Biochemist: The target is a DUF1579 domain-containing protein from Myxococcota, and the binder is a nanobody.

Target sequence: MSKERSGGRWAWVAGMACGLTLALAAMPAPSARSQTASVERFEGAWRYVGGERDQRGLHAAIDRVVDELDLFTREIARVAIRRSLVPEPTLHVRVRDARHLSLQLGDWVSHEVELGRAATQMPGPDGNPTRFRADFDGGRIVTHEDSARGSRVNQLSLSPDGGHLFMHVRVRAPQLPADIRYALTYRRL

Starting nanobody: EVQLQASGGGLVQAGGSLRLSCAASGRTSSILVVAWFRQAPGKEREFVTAIIWANGKTSYTDSVKGRFTISRDNAKNTVYLEMNSLKPEDTAVYYCATMVPDPKDYGVGEENFQYWGQGTQVTVSS

Structure prediction before any mutation:
């Protein structure tokens, strides 16, 4: 326990606000340009089905980052971050038209955004001010959440048949020594 | 919320032993860490030891390593501090505190302990 009292911030980035978030979560690449041009294919409700495989990947990603911390700090960070990044069981994507969407992850609902526009401020899943924006590029919805506590990027893509949604997540925070990167799998309801 | 009841303080001669208890009640399933802090007269409160509720891992400040042992009893929602080889400089009011998730602040430093028990006096005479 050599961490400075005032500097005890390293391990405690478990307060990566992303963790309390309703986790915008999961994807891999779709096929074909026609699918790339169609954000409407994401519309609907999706159930998390990643199971133990996605959990192992998530835990490994967390471990790779926190293992750089001192022994006790590492254990606290591991527990807190694992609690914070638990995948939400459901995701709803609401597409009003080709350029406007909103997301619901569990109880958290984003405001509607125009794809490709500058971020606007809204309450994040933890209630803290968060700048939120989304893009549609290469057949993927890409969302960005930025706050004083850190940032999160989610890249959503669909399986070729549209039956699965994959989310690739990057979590960054000032007190973490590296980004946490992992993938989640959802299935269309 | 979480309520904490600290007990077990008293007067003991140098070299002696004492056992403190911190009983938790209320929403105890949300507890992440239980820690002991102490405050000697005229000094700032300082960290002594902590235990992670879920897995039992512990940490100790250097001045108490090898002399103090923190443990938990899951059935009683209670954390114990076994203090051995006590020295006059261990004289202080001892506080237990819990860290729980806070939707607004995820820091895990001392300032993130939200619930504190009443202090219990430990006095070690020469």
């Amino acid at each position: 326990m050599s961490k400075e009292r005032s500097g005890g911030r390293w391990a405690w980035v478990a307060g990566m606000a992303c963790g309390l978030t309703l986790a915008l979560a999961a994807m891999p690449a779709p096929s074909a340009r026609s699918q790339t041009a169609s954000v409407e294919r994401f519309e609907g409700a999706w159930r998390y089905v990643g199971g133990e495989r996605d959990q192992r990947g998530l835990h490994a990603a967390i471990d790779r980052v926190v293992d750089e911390l001192d022994l006790f700090t590492r254990e606290i960070a591991r527990v807190a971050i694992r609690r914070s990044l638990v995948p939400e069981p459901t995701l709803h994507v609401r597409v009003r038209d080709a350029r406007h969407l909103s997301l619901q992850l569990g109880d958290w609902v984003s405001h509607e955004v125009e794809l490709g526009r500058a971020a606007t401020q809204m309450p994040g899943p933890d209630g803290n001010p968060t700048r939120f924006r989304a893009d549609f590029d290469g057949g993927r919805i890409v969302t960005h959440e930025d706050s004083a506590r850190g940032s999160r990027v989610n890249q959503l893509s669909l399986s070729p048949d549209g039956g699965h949604l994959f989310m690739h997540v990057r979590v960054r925070a000032p007190q973490l020594p590296a980004d946490i990167r992992y993938a989640l799998t959802y299935r269309r309801l | 919320e979480v309520q904490l009841q600290a007990s077990g303080g008293g007067l003991v001669q140098a070299g002696g032993s004492l056992r403190l208890s911190c009983a938790a009640s209320g929403r105890t399933s949300s507890i992440l860490v239980v820690a002991w802090f102490r405050q000697a007269p005229g000094k700032e409160r300082e960290f002594v030891t902590a235990i992670i509720w879920a897995n039992g891992k512990t940490s100790y400040t250097d001045s108490v390593k090898g002399r103090f042992t923190i443990s938990r009893d899951n059935a009683k929602n209670t954390v114990y501090l076994e203090m051995n080889s006590l020295k006059p400089e261990d004289t202080a009011v001892y506080y237990c505190a819990t860290m729980v998730p806070d939707p607004k602040d995820y820091g895990v430093g001392e300032e993130n302990f939200q619930y504190w028990g009443q202090g219990t006096q430990v006095t070690v005479s020469s």

Where is the site?

Structural biologist: It centres on the target's helical stretch from Phe72 to Arg83, with loop residues including Gly8, Arg149 and Gln175. Numbering is sequential along each chain, not by an antibody scheme. All structures and binding outcomes here are computer predictions, not measurements. The starting nanobody has no reliable pose.

Biochemist: Does the binder attach better after S59Y?

Structural biologist: No, it is predicted to attach about as before. With tyrosine replacing this CDR2 serine, it still cannot be placed reliably. The starting design remains the incumbent, the best so far and the basis of the next variant.

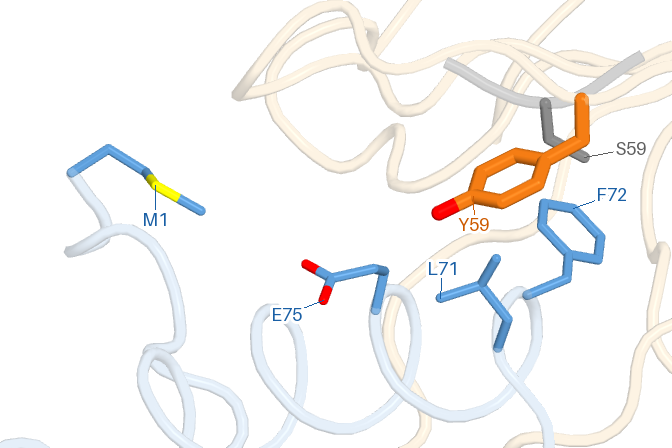
S59Y, with the old side chain gray, the new one orange, and target Leu71, Phe72 and Glu75 blue. These views use one predicted model apiece and draw its polar contacts as dashes; the text counts only contacts that most of the models share.

Biochemist: Is binding gained or reduced with Y106F?

Structural biologist: Gained, by prediction, making this the incumbent. A credible pose appears, with CDR3's Phe106 against target Leu69, Thr73, Ile76, Ala77, Gln175 and Leu176, and a backbone hydrogen bond to Gln175. That largely nonpolar patch plausibly suits a ring, though the contacts don't establish why removing the hydroxyl helps.

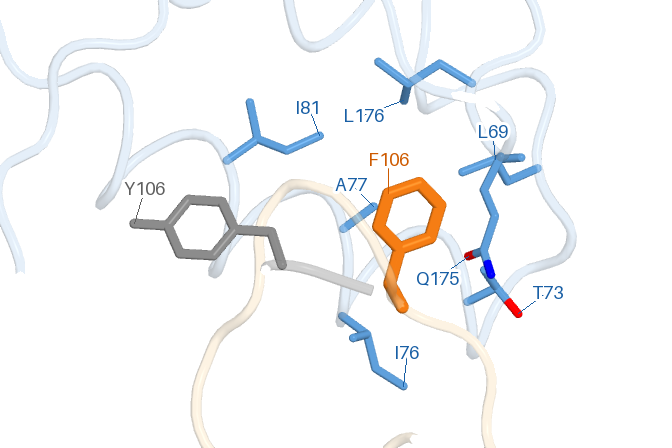
Y106F beside target Leu69, Ile76, Ala77 and Gln175.

Biochemist: How does L32F/I51V/I52P/D105S alter the interaction?

Structural biologist: The modelled interaction is diminished, and the pose becomes uncertain. Previously, CDR1's Leu32 met target Val79, while CDR3's Asp105 hydrogen-bonded to target Gln175. In CDR2, Ile51 grazed target Phe72, and Ile52 lay against target Phe72, Glu75 and Ile76. No single substitution can be blamed.

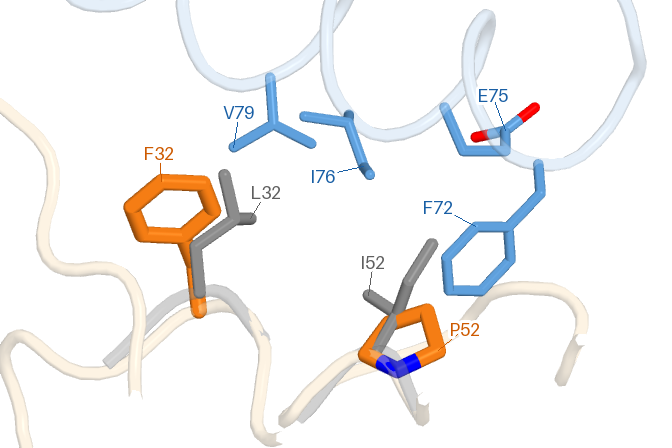
L32F/I52P overlaid on the earlier pose, with target Phe72, Glu75, Ile76 and Val79.

Biochemist: Does D105S alone make it attach better?

Structural biologist: No, it is expected to attach less well, with no dependable pose. Serine is shorter and uncharged, so it may fail to replace aspartate's hydrogen bond to target Gln175.

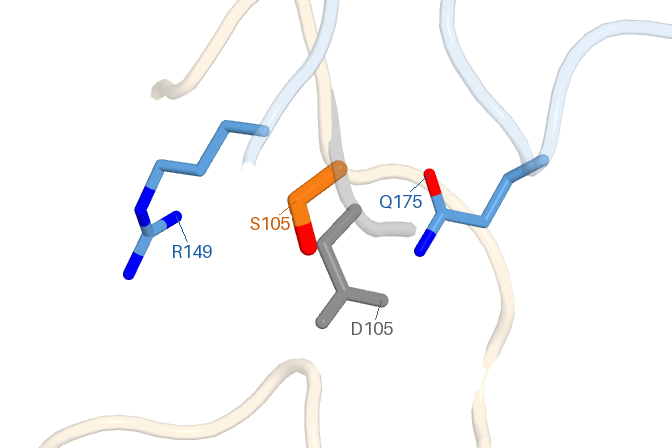
D105S with target Arg149 and Gln175.

Biochemist: Does K104D gain or reduce binding?

Structural biologist: It gains predicted binding and is carried forward. CDR3's Lys104 lay against target Arg149, pairing like charges. Asp104 forms a salt bridge there and a hydrogen bond to target Trp10, so charge matching probably helps. The pose also shifts: binder Pro103 gains a backbone hydrogen bond to target Gln175, while binder Asp102 and Asp105 lose their respective bonds to target Arg149 and Gln175.

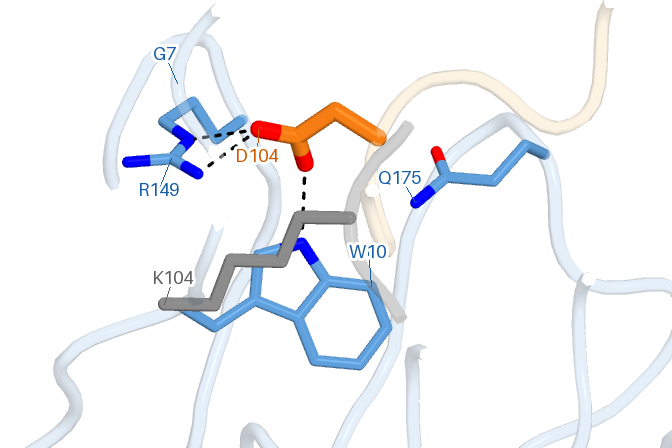
K104D with target Trp10, Arg149 and Gln175.

Biochemist: State how P101L/P103V alters the interaction.

Structural biologist: The computed interaction is enhanced, giving a new incumbent. In CDR3, Leu101 keeps proline's contact with target Ala80. Pro103 rested on target Gly8, Arg9, Trp10, Ala80 and Ser84, whereas Val103 only skims the target. As the binder moves, its Leu32 reaches target Ala80, and its Asp104 loses both the salt bridge and the hydrogen bond. These contacts don't readily explain the gain.

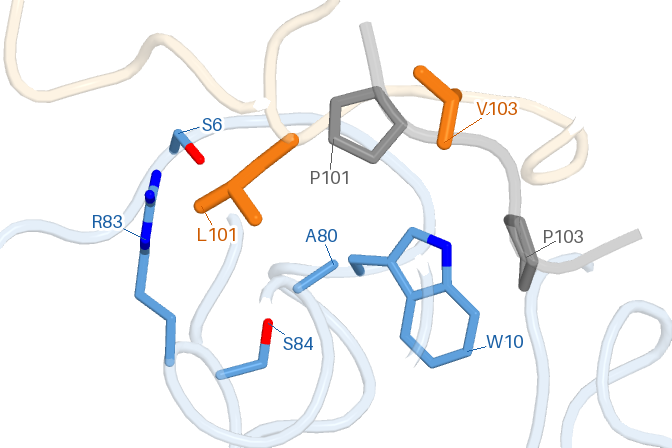
P101L/P103V with target Trp10, Ala80, Arg83 and Ser84.

Biochemist: Is attachment better after D102N/F106Y?

Structural biologist: No, it is predicted to be much the same, so the incumbent stays. Binder Asp102 lay on target Gly7 and Gly8, while Asn102 brushes target Trp12 and Arg149. Binder Tyr106 keeps most of phenylalanine's partners, including target Ile76, Ala77 and Ala80, suggesting either ring fits.

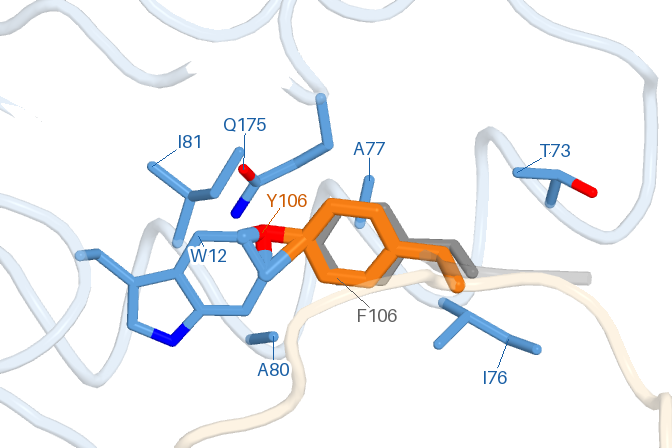
F106Y with target Ile76, Ala77, Ala80 and Ile81.

Biochemist: Is binding gained or reduced with A54V/L101P/F106Y/G109R?

Structural biologist: Gained, as modelled, and all four substitutions are kept. In CDR2, Val54 rests on target Val79, which alanine hardly reached. In CDR3, Pro101 meets target Gly8 instead of Ala80, Tyr106 stays on the helix, and position 109 has no steady contact before or after. Binder Met99 leaves target Ile76. Valine's added nonpolar contact may help, but its effect isn't isolated.

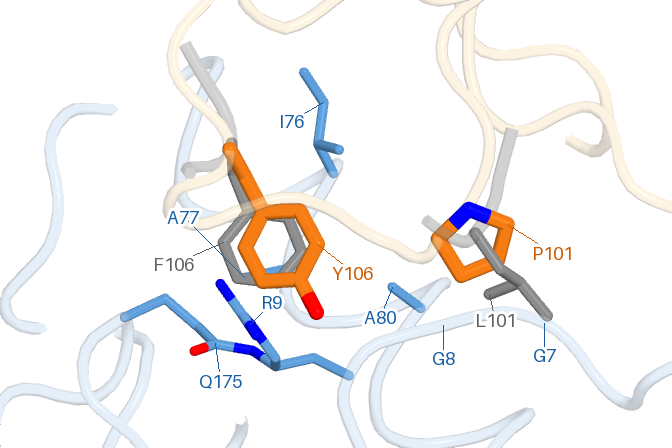
L101P/F106Y with target Gly8, Ile76, Ala80 and Gln175.

Biochemist: What does S29W/L32F/I52S/V103I do to the interaction?

Structural biologist: It greatly diminishes the predicted interaction, leaving no trustworthy pose. In the incumbent, Ser29 makes a backbone hydrogen bond to target Arg83, Leu32 and Ile52 cover the target helix, and Val103 grazes target Gln175. Crowding in CDR1 or lost nonpolar contact in CDR2 could be responsible.

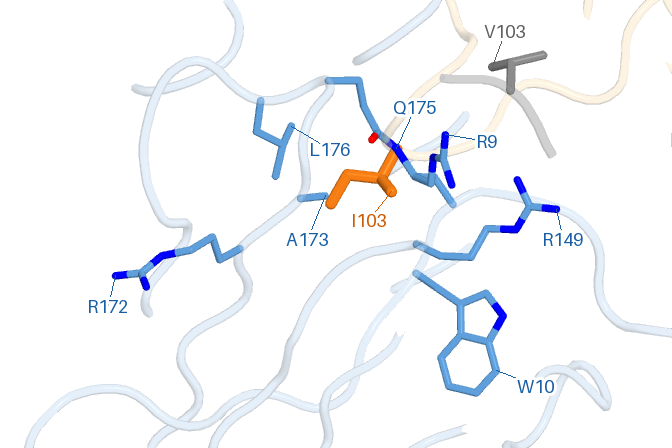
V103I overlaid on the earlier pose, with target Arg9, Trp10 and Gln175.

Biochemist: Does the binder attach better with I31N/S59V?

Structural biologist: No, far less well, by prediction. CDR1's Ile31 brushed target Arg83, while Asn31 meets target Val79. Val59, like serine, contacts target Phe72. The pose shifts, adding CDR3 contacts but breaking binder Lys57's salt bridge to target Glu75 and parting binder Tyr106 from target Ala80. Those losses may outweigh the additions.

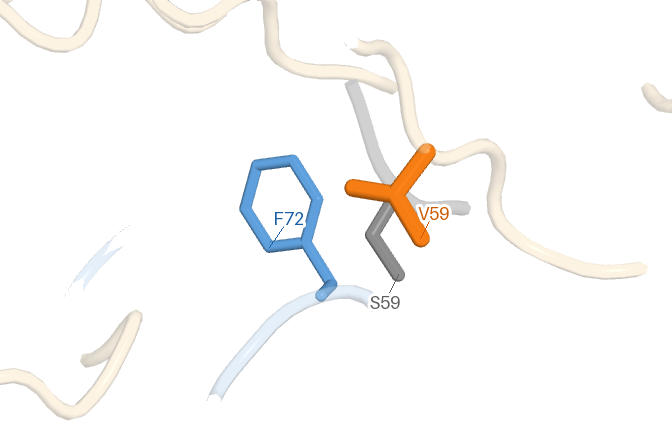
S59V beside target Phe72.

Biochemist: Is binding gained or reduced with I31D?

Structural biologist: Predicted binding is sharply reduced. Asp31 meets target Val79 and forms a salt bridge with target Arg83, which isoleucine only grazed. But the binder shifts, again losing its Lys57 bridge, and its Leu32 and Tyr106 both leave target Ala80. An attractive local charge pair apparently comes at the wider interface's expense.

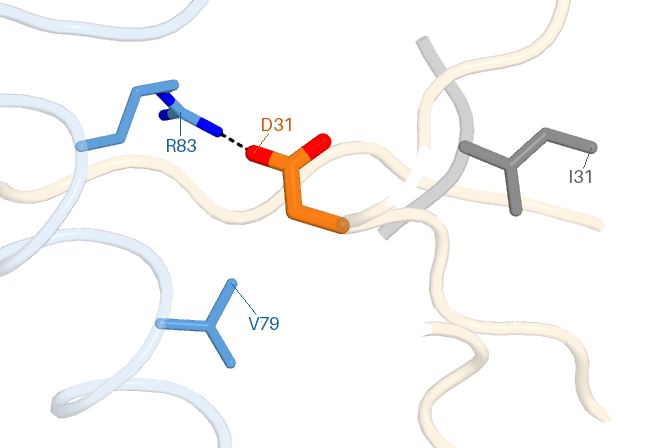
I31D with target Val79 and Arg83.

Biochemist: State how S59F/Y106I alters the interaction.

Structural biologist: The computed interaction is greatly diminished. Binder Phe59 extends beyond target Phe72 to Leu71 and Glu75. Binder Ile106 keeps target Ile76 and Ala77 but trades Ala80 and Gln175 for Trp12 and Thr73. In the shifted pose, binder Ile52 loses target Phe72. Either the added bulk at 59 or the missing ring at 106 could be the cause.

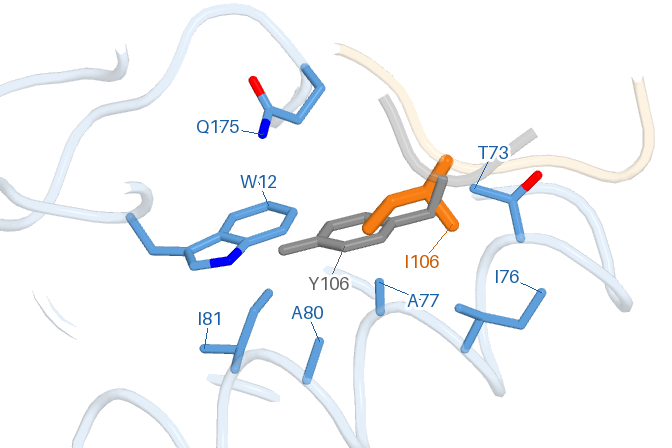
Y106I with target Trp12, Thr73, Ile76 and Ala77.

Biochemist: Does S30L/Y106F improve attachment?

Structural biologist: No, modelled attachment is about as before, and the incumbent stays. The pose shifts, and CDR1's Leu30 makes a backbone hydrogen bond to target Arg83, which serine scarcely reached. Binder Phe106 loses target Gln175 but retains Ile76, Ala77 and Ala80, again suggesting the ring matters more than its hydroxyl.

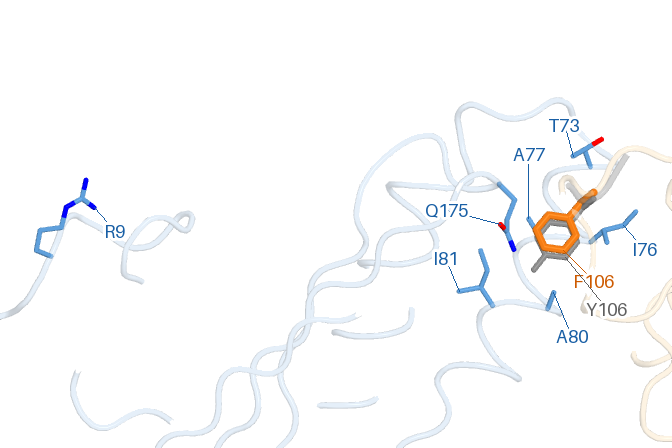
Y106F with target Ile76, Ala77, Ala80 and Gln175.

Biochemist: Does Y106D gain or reduce binding?

Structural biologist: It reduces expected binding severely, and no convincing pose remains. Tyrosine covered target Ile76, Ala77, Ala80 and Gln175. Aspartate is smaller, and burying its charge on that mostly nonpolar surface is probably costly.

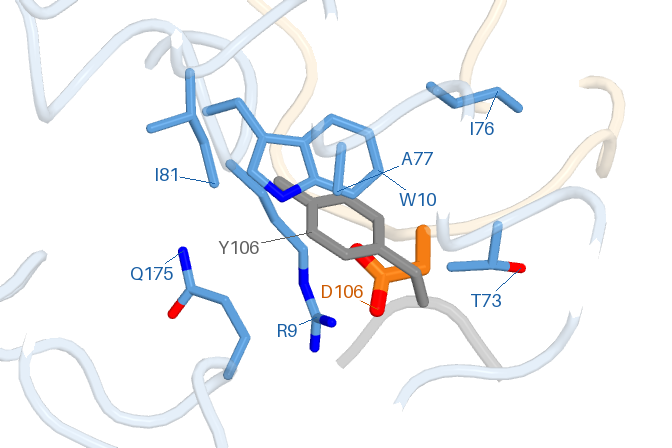
Y106D with target Ile76, Ala77 and Gln175.

Biochemist: How does I52Q alter the interaction?

Structural biologist: The predicted interaction is greatly diminished, and the binder cannot be placed with confidence. Its Ile52 sat against target Phe72, Glu75 and Ile76. Glutamine's flexible, polar side chain likely replaces that branched hydrocarbon poorly.

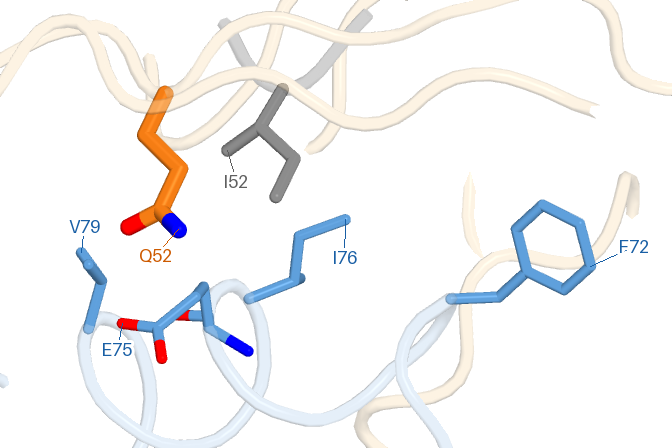
I52Q with target Phe72, Glu75, Ile76 and Val79.

Biochemist: Which design is best overall?

Structural biologist: The incumbent, carrying A54V/P103V/K104D/G109R, with positions 101 and 106 back at their starting residues. It has a confidently modelled interface and is predicted to bind far better than the start.

Final sequence: EVQLQASGGGLVQAGGSLRLSCAASGRTSSILVVAWFRQAPGKEREFVTAIIWVNGKTSYTDSVKGRFTISRDNAKNTVYLEMNSLKPEDTAVYYCATMVPDVDDYGVREENFQYWGQGTQVTVSS

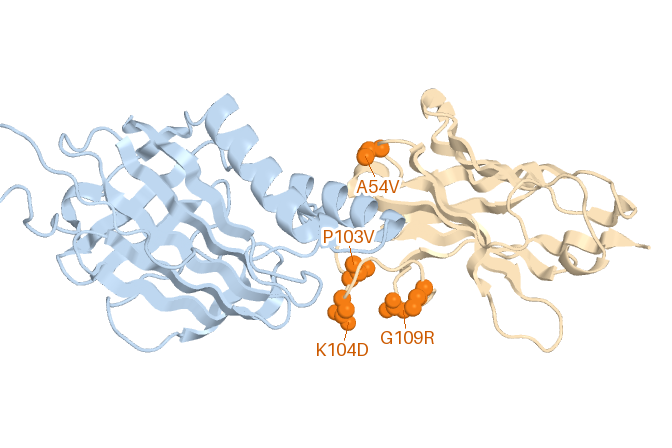
The final complex, with the target pale blue, the binder pale orange, and side chains differing from the start as orange spheres.

Biochemist: What does this target want from a binder?

Structural biologist: The predictions favor nonpolar coverage of its helix. The clearest preferences are an aromatic ring at binder position 106, over target Ile76, Ala77 and Ala80, and a hydrophobic side chain like isoleucine at 52, against target Phe72 and Ile76. Binder Leu32, Val33 and Val54 extend that coverage, while binder Ala50, Ser59 and Val108 surround target Phe72.

Polar contacts complete the interface: binder Lys57 and Asp102 pair with target Glu75 and Arg149, and binder Ser29 makes a backbone hydrogen bond to target Arg83. Aspartate is favored over lysine at binder position 104, although its salt bridge doesn't persist.

The predictions disfavor a polar residue at binder position 52, aspartate at 106 or 31, and serine at 105. They also caution against new contacts that pull the binder off its existing ones along the helix.